The binder covers a largely greasy stretch of helices, with a neighbouring loop, on the target, the MazE/MazF transcriptional modulator MazF. All structures and effects described here are computed, not measured.

Target sequence: MLNSQNKARCFRIGEIYLMKFNGRAHEQQGWRPGLVFQNNTGNQYSPNIIALPLTSSLKKRSQPTHVFIPANDDTKLKKDSMVLCENPECISKDRIGSYITTLPDQYMSQVTIANLLATSSISFINPEELITTWEKSLVLNSVSF

Starting binder: SEDLDRMNAAELANVIRRRWRRVREALDDPDLSGLEKMHRLRELLTQFAAAGDAFKRQLRADA

Predicted structure:
């Protein structure tokens, strides 16, 4: 339980690790794949990671907050899986095991949309603010060499 | 469907605004509910995200 400080493991958004999720009520407590879904500043400095669980149970595959991830050479998963984007969990770094893979960007885009649906965050998006933010971001980057 | 890769940044900003309007209309639609609403919203958000991606690509090309 109490570990000496691990060597600098660097968690990045989009990585999948074996994680010990909170199994409450009807869920089996145990290790299962989890997707790191936290910005990289938080990944560096927080003792906790926001994670989305994966399941190899493909029931409710059509649910809009689930994202199907095929097992193939691109994903490096051994089983077809779903990301349950409605079930974010705060996981201590001490409960994160071995690295499994990094999810390709096309699936990260789908996960992002499914999470927006699950949180109803879409009700608060202003497209003019997004457009302005993107324009300002590129101006700041163009100052660099 | 629209050919986003042939548009300039101003045109793409207008596509972003139109596609967001479609999302808003679905969100506020009283005849659309439950899983059907969520499926429709997911489809529309995917199209919106594609316009946002194209806009960012065009801004980088213009920089």
């Amino acid at each position: 339980m109490l570990n000496s400080q691990n060597k600098a493991r660097c968690f990045r958004i989009g990585e999948i690790y074996l994680m010990k999720f909170n199994g409450r009520a009807h869920e089996q407590q145990g290790w299962r794949p989890g997707l790191v879904f936290q910005n990289n500043t938080g990944n560096q400095y927080s003792p906790n990671i926001i994670a989305l669980p994966l399941t190899s149970s493909l029931k409710k595959r059509s649910q809009p907050t689930h994202v199907f991830i095929p097992a193939n050479d691109d994903t490096k998963l051994k089983k077809d899986s779903m990301v349950l984007c409605e079930n974010p969990e705060c996981i201590s770094k001490d409960r994160i095991g071995s690295y499994i893979t990094t999810l390709p960007d096309q699936y990260m885009s789908q996960v992002t949309i499914a999470n927006l649906l699950a949180t109803s965050s879409i009700s608060f998006i202003n497209p003019e603010e997004l457009i302005t933010t993107w324009e300002k971001s590129l101006v700041l980057n163009s100052v660099s060499f | 469907s629209e050919d986003l890769d042939r548009m300039n940044a101003a045109e793409l900003a207008n596509v972003i605004r139109r596609r967001w309007r479609r999302v808003r209309e679905a969100l506020d639609d009283p005849d659309l509910s439950g899983l059907e609403k969520m499926h429709r919203l997911r489809e529309l958000l995917t199209q919106f995200a594609a316009a946002g991606d194209a806009f960012k690509r065009q801004l980088r090309a213009d920089a």

Two binder helices make the contact. The first lies along the target from I122 to W134, and the second runs from the target's P64, past I113 and L117, to L138. Below, residues numbered 60 or lower are the binder's, and higher ones are the target's.

## Tyrosine at 20

Problem: Does W20→Y improve or worsen binding?

Solution: It is predicted to improve it, and the mutant becomes the current lead. On the first helix, W20 rests against the target's I122, I125 and P127. Tyrosine still touches I122 and P127 and adds hydrogen bonds to the backbone of I122 and I125. The site seems to suit a ring with a hydroxyl at its tip.

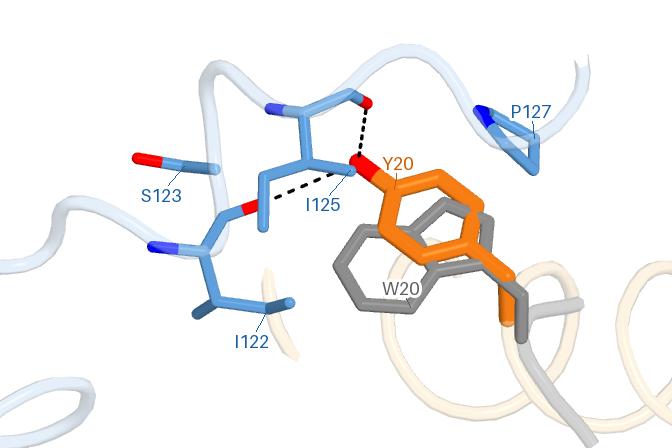
W20→Y beside target I122, S123, I125 and P127, with the old side chain gray, the new one orange and target residues blue. Each close-up shows one of several predicted models, with close polar atoms joined by dashes; the description keeps to bonds found in a majority of the models.

## Alanine at 48

Problem: What is the expected outcome of F48→A?

Solution: Probably diminished binding, so F48 stays. Its ring reaches from the second helix to the target's I122 and L130, whereas alanine makes no lasting contact. Y20 also loses both backbone hydrogen bonds, suggesting that F48 helps position it.

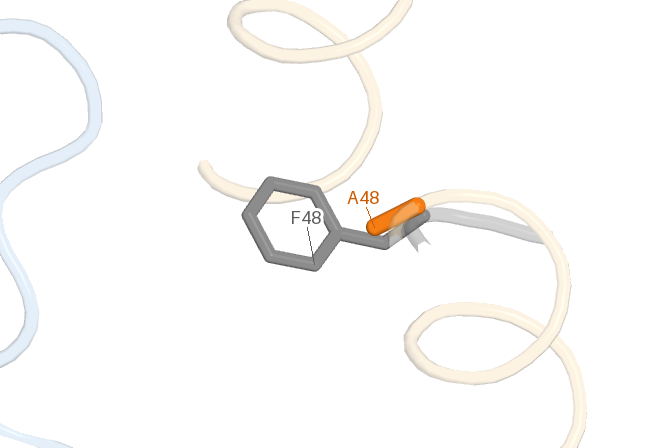
F48→A, with the old binder overlaid on the new pose and no target residue near enough to draw.

## Positions 45, 52 and 55

Problem: Should I worry about combining L45→F, G52→A and F55→Y?

Solution: Yes, binding is predicted to worsen, and the current lead stands. Along the second helix, F45 trades the target's I113 for L116 and I125, A52 settles against W134, and Y55 hydrogen-bonds to E135. Meanwhile, I16 loses W134, Y20 its packing against I122, and R42 its packing against P64. The added bulk may unsettle the fit, but no single substitution can be blamed.

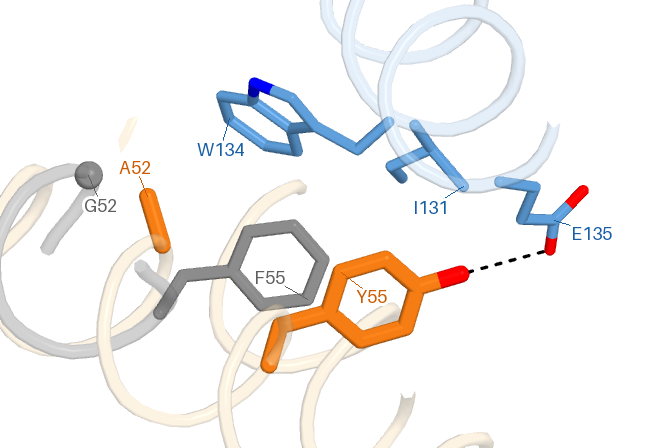
F55→Y and G52→A near target I131, W134 and E135.

## Tryptophan at 17

Problem: How should R17→W rank against the current lead?

Solution: Far below it in predicted binding, so it is dropped. R17, on the first helix, lies against the target's I131 and forms a salt bridge with E128. Tryptophan cannot pair charges, a plausible cause, though the mutant has no reliable pose to inspect.

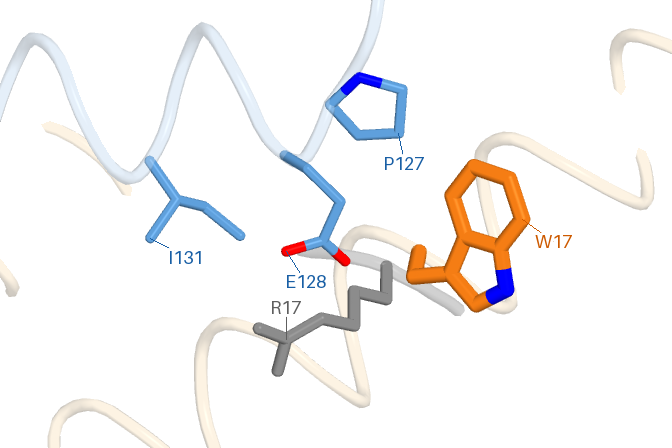
R17→W, placed on the earlier pose, near target P127, E128 and I131.

## Positions 46, 55 and 56

Problem: Do T46→M, F55→Y and K56→F together weaken or strengthen binding?

Solution: They weaken predicted binding greatly, and none is kept. In the current lead, T46 grazes the target's I113, while F55 and K56 both lean on W134. The mutant cannot be placed with confidence, so the cause stays open.

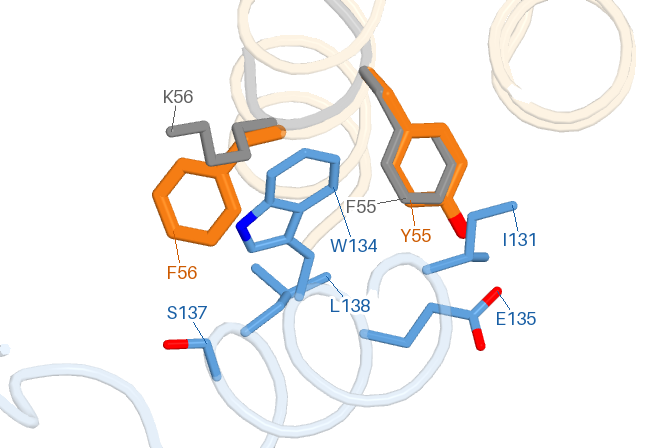
F55→Y and K56→F, placed on the earlier pose, near target W134, E135 and L138.

## Positions 38, 42 and 58

Problem: Would a mutant with M38→E, R42→F and Q58→R be preferred over the current lead?

Solution: Yes, it is predicted to bind better and takes over with all three substitutions. On the second helix, R42 hydrogen-bonds to the target backbone at P64 and H66, whereas F42 lies against I113 and A114. E38 keeps methionine's contacts with P64 and L117, and neither residue at 58 holds a target contact. A ring on that greasy patch is a plausible gain, but its share is not isolated.

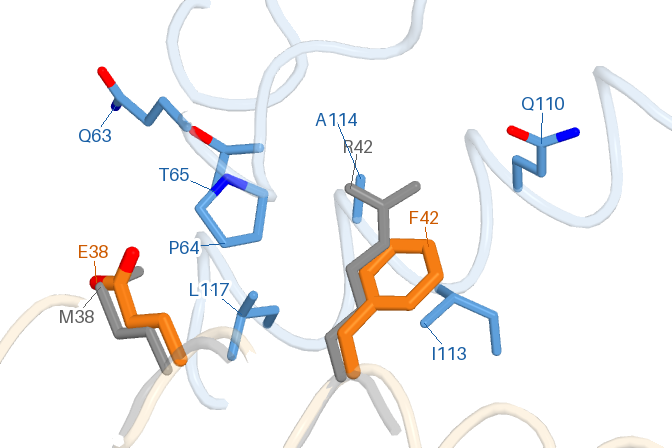
R42→F and M38→E near target P64, I113, A114 and L117.

## Leucine at 48

Problem: Can you tell me whether F48→L helps or hurts?

Solution: It is predicted to hurt, so F48 remains. Phenylalanine touches the target's I122 and L130, but leucine only brushes I122. Being hydrophobic is apparently not enough without the ring's reach.

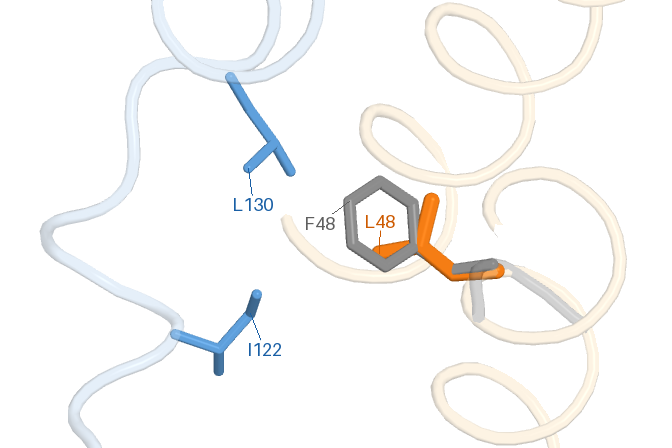
F48→L near target I122 and L130.

## Tyrosine at 13

Problem: What should we expect from A13→Y?

Solution: Probably much poorer binding, so alanine is retained. A13, on the first helix, sits against the target's I131. Tyrosine may be too large there, although no dependable pose emerges to confirm it.

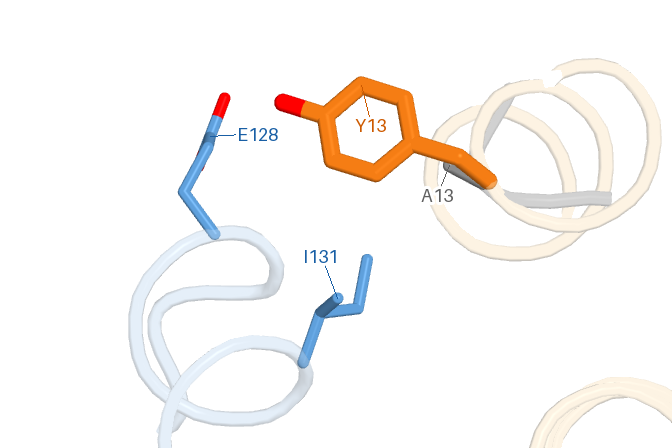
A13→Y near target E128 and I131.

## Tyrosine at 17

Problem: Might R17→Y wreck binding?

Solution: Yes, a large loss is predicted, and R17 stays. Tyrosine touches the target's P127, E128 and I131, but the salt bridge disappears, as does A13's contact with I131. As with tryptophan, a ring seems a poor exchange for the charge.

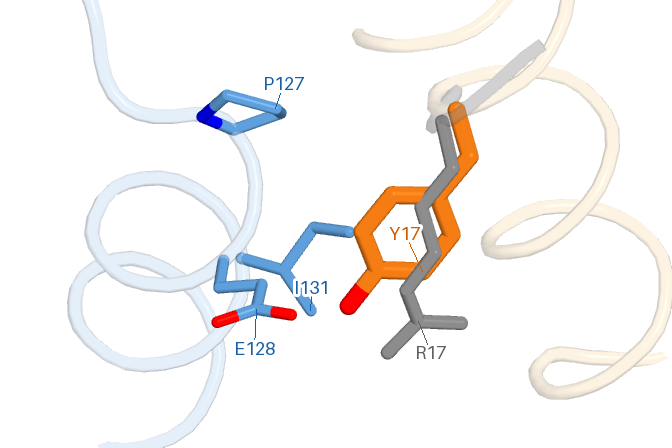
R17→Y near target P127, E128 and I131.

## Glutamate at 56

Problem: Where does K56→E rank against the current lead?

Solution: Far lower in predicted binding, so it is set aside. Lysine lies against the target's W134, while glutamate touches L138 instead. E38 also loses L117, and F48 loses I122. A long, positive side chain may suit the electron-rich tryptophan ring better than a short, negative one.

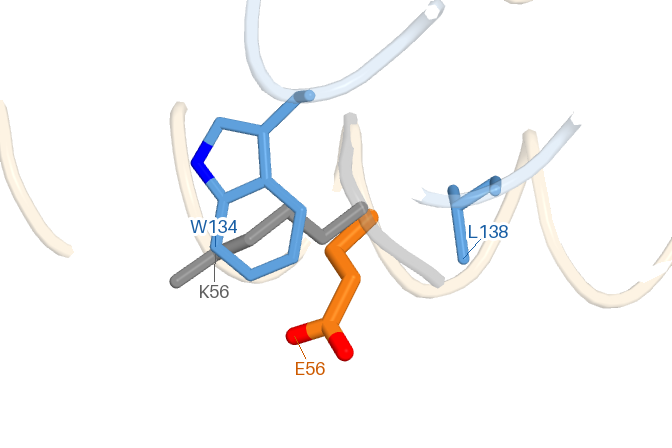
K56→E near target W134 and L138.

## Glutamine at 27

Problem: Does L27→Q weaken or strengthen binding?

Solution: It strengthens predicted binding, making this mutant the current lead. On the first helix, leucine merely rests against the target's S123, whereas glutamine hydrogen-bonds to it. This polar match seems to outweigh the lost contacts of F48 with L130 and R60 with L138.

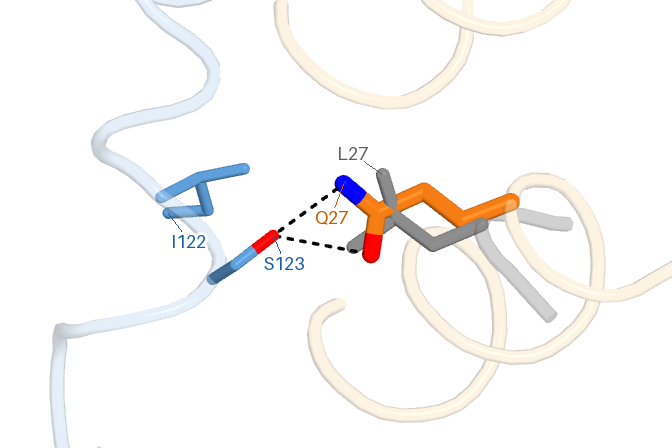
L27→Q near target I122 and S123.

## Asparagine at 35

Problem: Would L35→N be preferred over the current lead?

Solution: No, predicted binding is about equal, so L35 stays. Leucine, on the second helix, touches the target's P64, which asparagine hardly reaches. F48 regains L130 and R60 regains L138. Either these changes offset the loss or the P64 contact matters little.

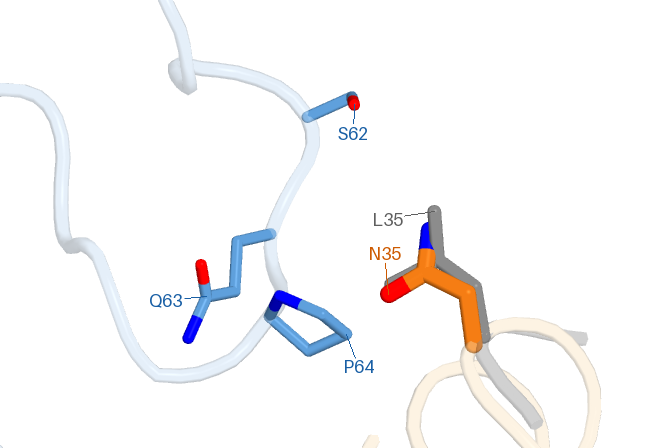
L35→N near target S62, Q63 and P64.

## Lysine at 48

Problem: Does F48→K improve or worsen binding?

Solution: It worsens predicted binding sharply and is discarded. F48 sits against the target's I122, and the mutant yields no trustworthy pose. Lysine lacks the ring, like alanine and leucine, and probably adds the cost of a charge in greasy surroundings.

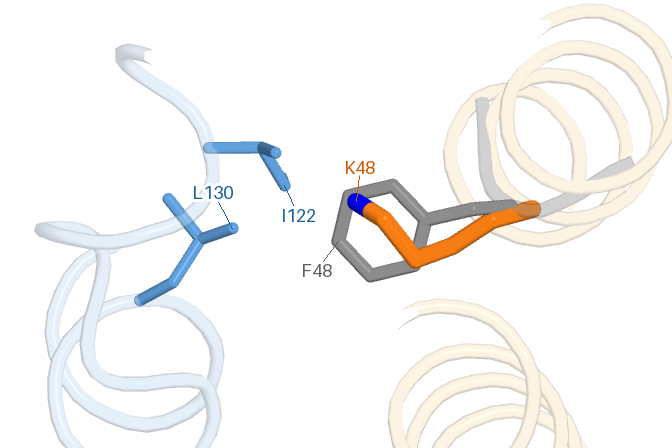
F48→K, placed on the earlier pose, near target I122 and L130.

## Tryptophan at 20

Problem: What is the expected outcome of Y20→W?

Solution: Probably much weaker binding, so tyrosine is kept. Tryptophan touches the target's I122, I125 and P127 but forms neither backbone hydrogen bond. R24 also loses its hold on S123, and V23 on I122. This reversal supports the view that the hydroxyl anchors the region.

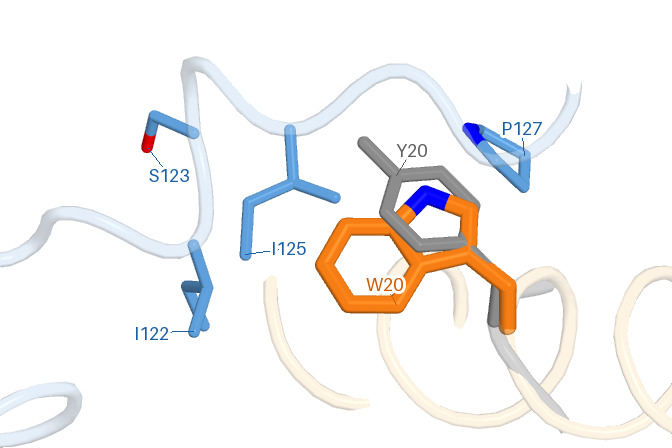
Y20→W near target I122, S123, I125 and P127.

## Phenylalanine at 27

Problem: Is Q27→F cause for worry?

Solution: Yes, binding is predicted to fall steeply, and Q27 remains. The ring touches the target's S120 and S123 but gives up the hydrogen bond to S123. Like leucine, it offers these serines no polar partner, which probably explains glutamine's advantage.

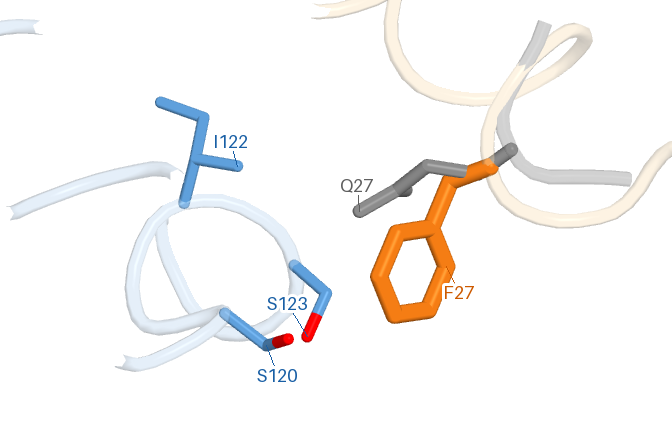
Q27→F near target S120, I122 and S123.

## Arginine at 56

Problem: How should K56→R be ranked?

Solution: About level with the current lead in predicted binding, so K56 stays. Arginine keeps the contact with the target's W134 and adds L138. Given the glutamate result, either long, positive side chain seems to serve.

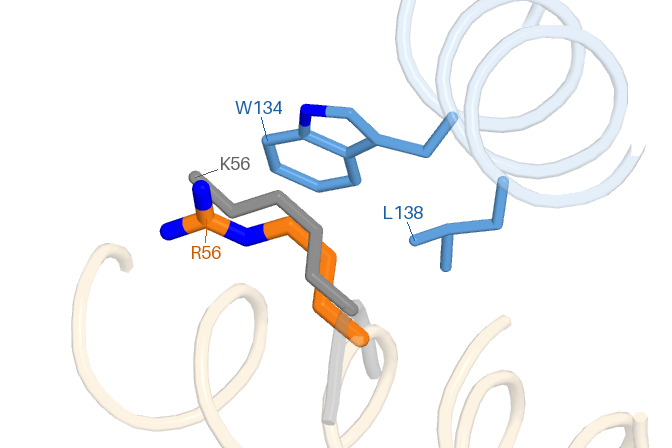
K56→R near target W134 and L138.

## Positions 13, 17 and 60

Problem: Do A13→L, R17→M and R60→Q together weaken or strengthen binding?

Solution: They weaken predicted binding greatly, and the current lead stands. L13 still touches the target's I131, M17 meets P127 and E128 without a salt bridge, and Q60 loses arginine's faint touch on L138. Y20's hydrogen bond to I122 and R24's to S123 also vanish. The missing charge at 17 fits the earlier mutants, but the three effects cannot be separated.

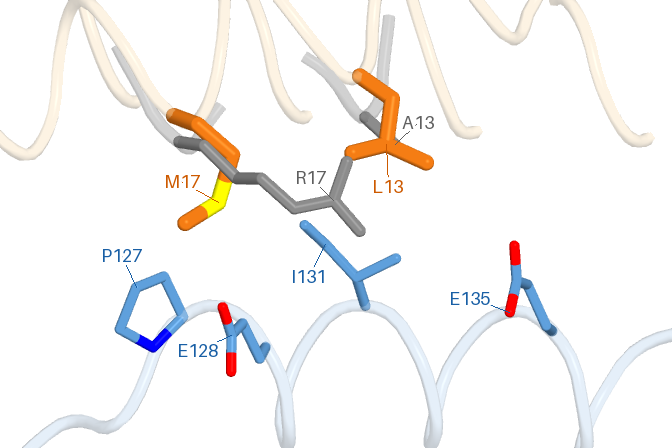
R17→M and A13→L near target P127, E128, I131 and E135.

## What the target wants

The best design carries W20→Y, L27→Q, M38→E, R42→F and Q58→R. It is predicted to bind far better than the start, with a confidently modelled interface.

Final binder: SEDLDRMNAAELANVIRRRYRRVREAQDDPDLSGLEKEHRLFELLTQFAAAGDAFKRRLRADA

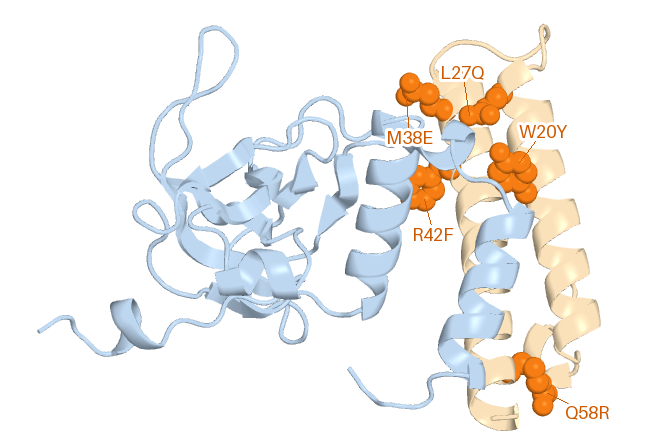
The final complex, with the target pale blue, the binder pale orange and side chains that differ from the start as orange spheres.

On the binder's first helix, the predictions favor specific polar partners: R17 for the target's E128, Y20 for the backbone of I122 and I125, and Q27 for S123, whose backbone R24 also holds. Small A13 fits against I131.

On the second helix, they favor phenylalanine at 48 against the target's I122, and lysine or arginine at 56 against W134. L41, F42 and L45 cover the patch around I113 and L117, while F55 and L59 flank W134, though none of these five is tested alone. Position 35 tolerates asparagine as well as leucine.

The predictions argue against tyrosine at 13, uncharged rings at 17, tryptophan at 20, greasy side chains at 27, smaller or charged ones at 48, and a negative charge at 56.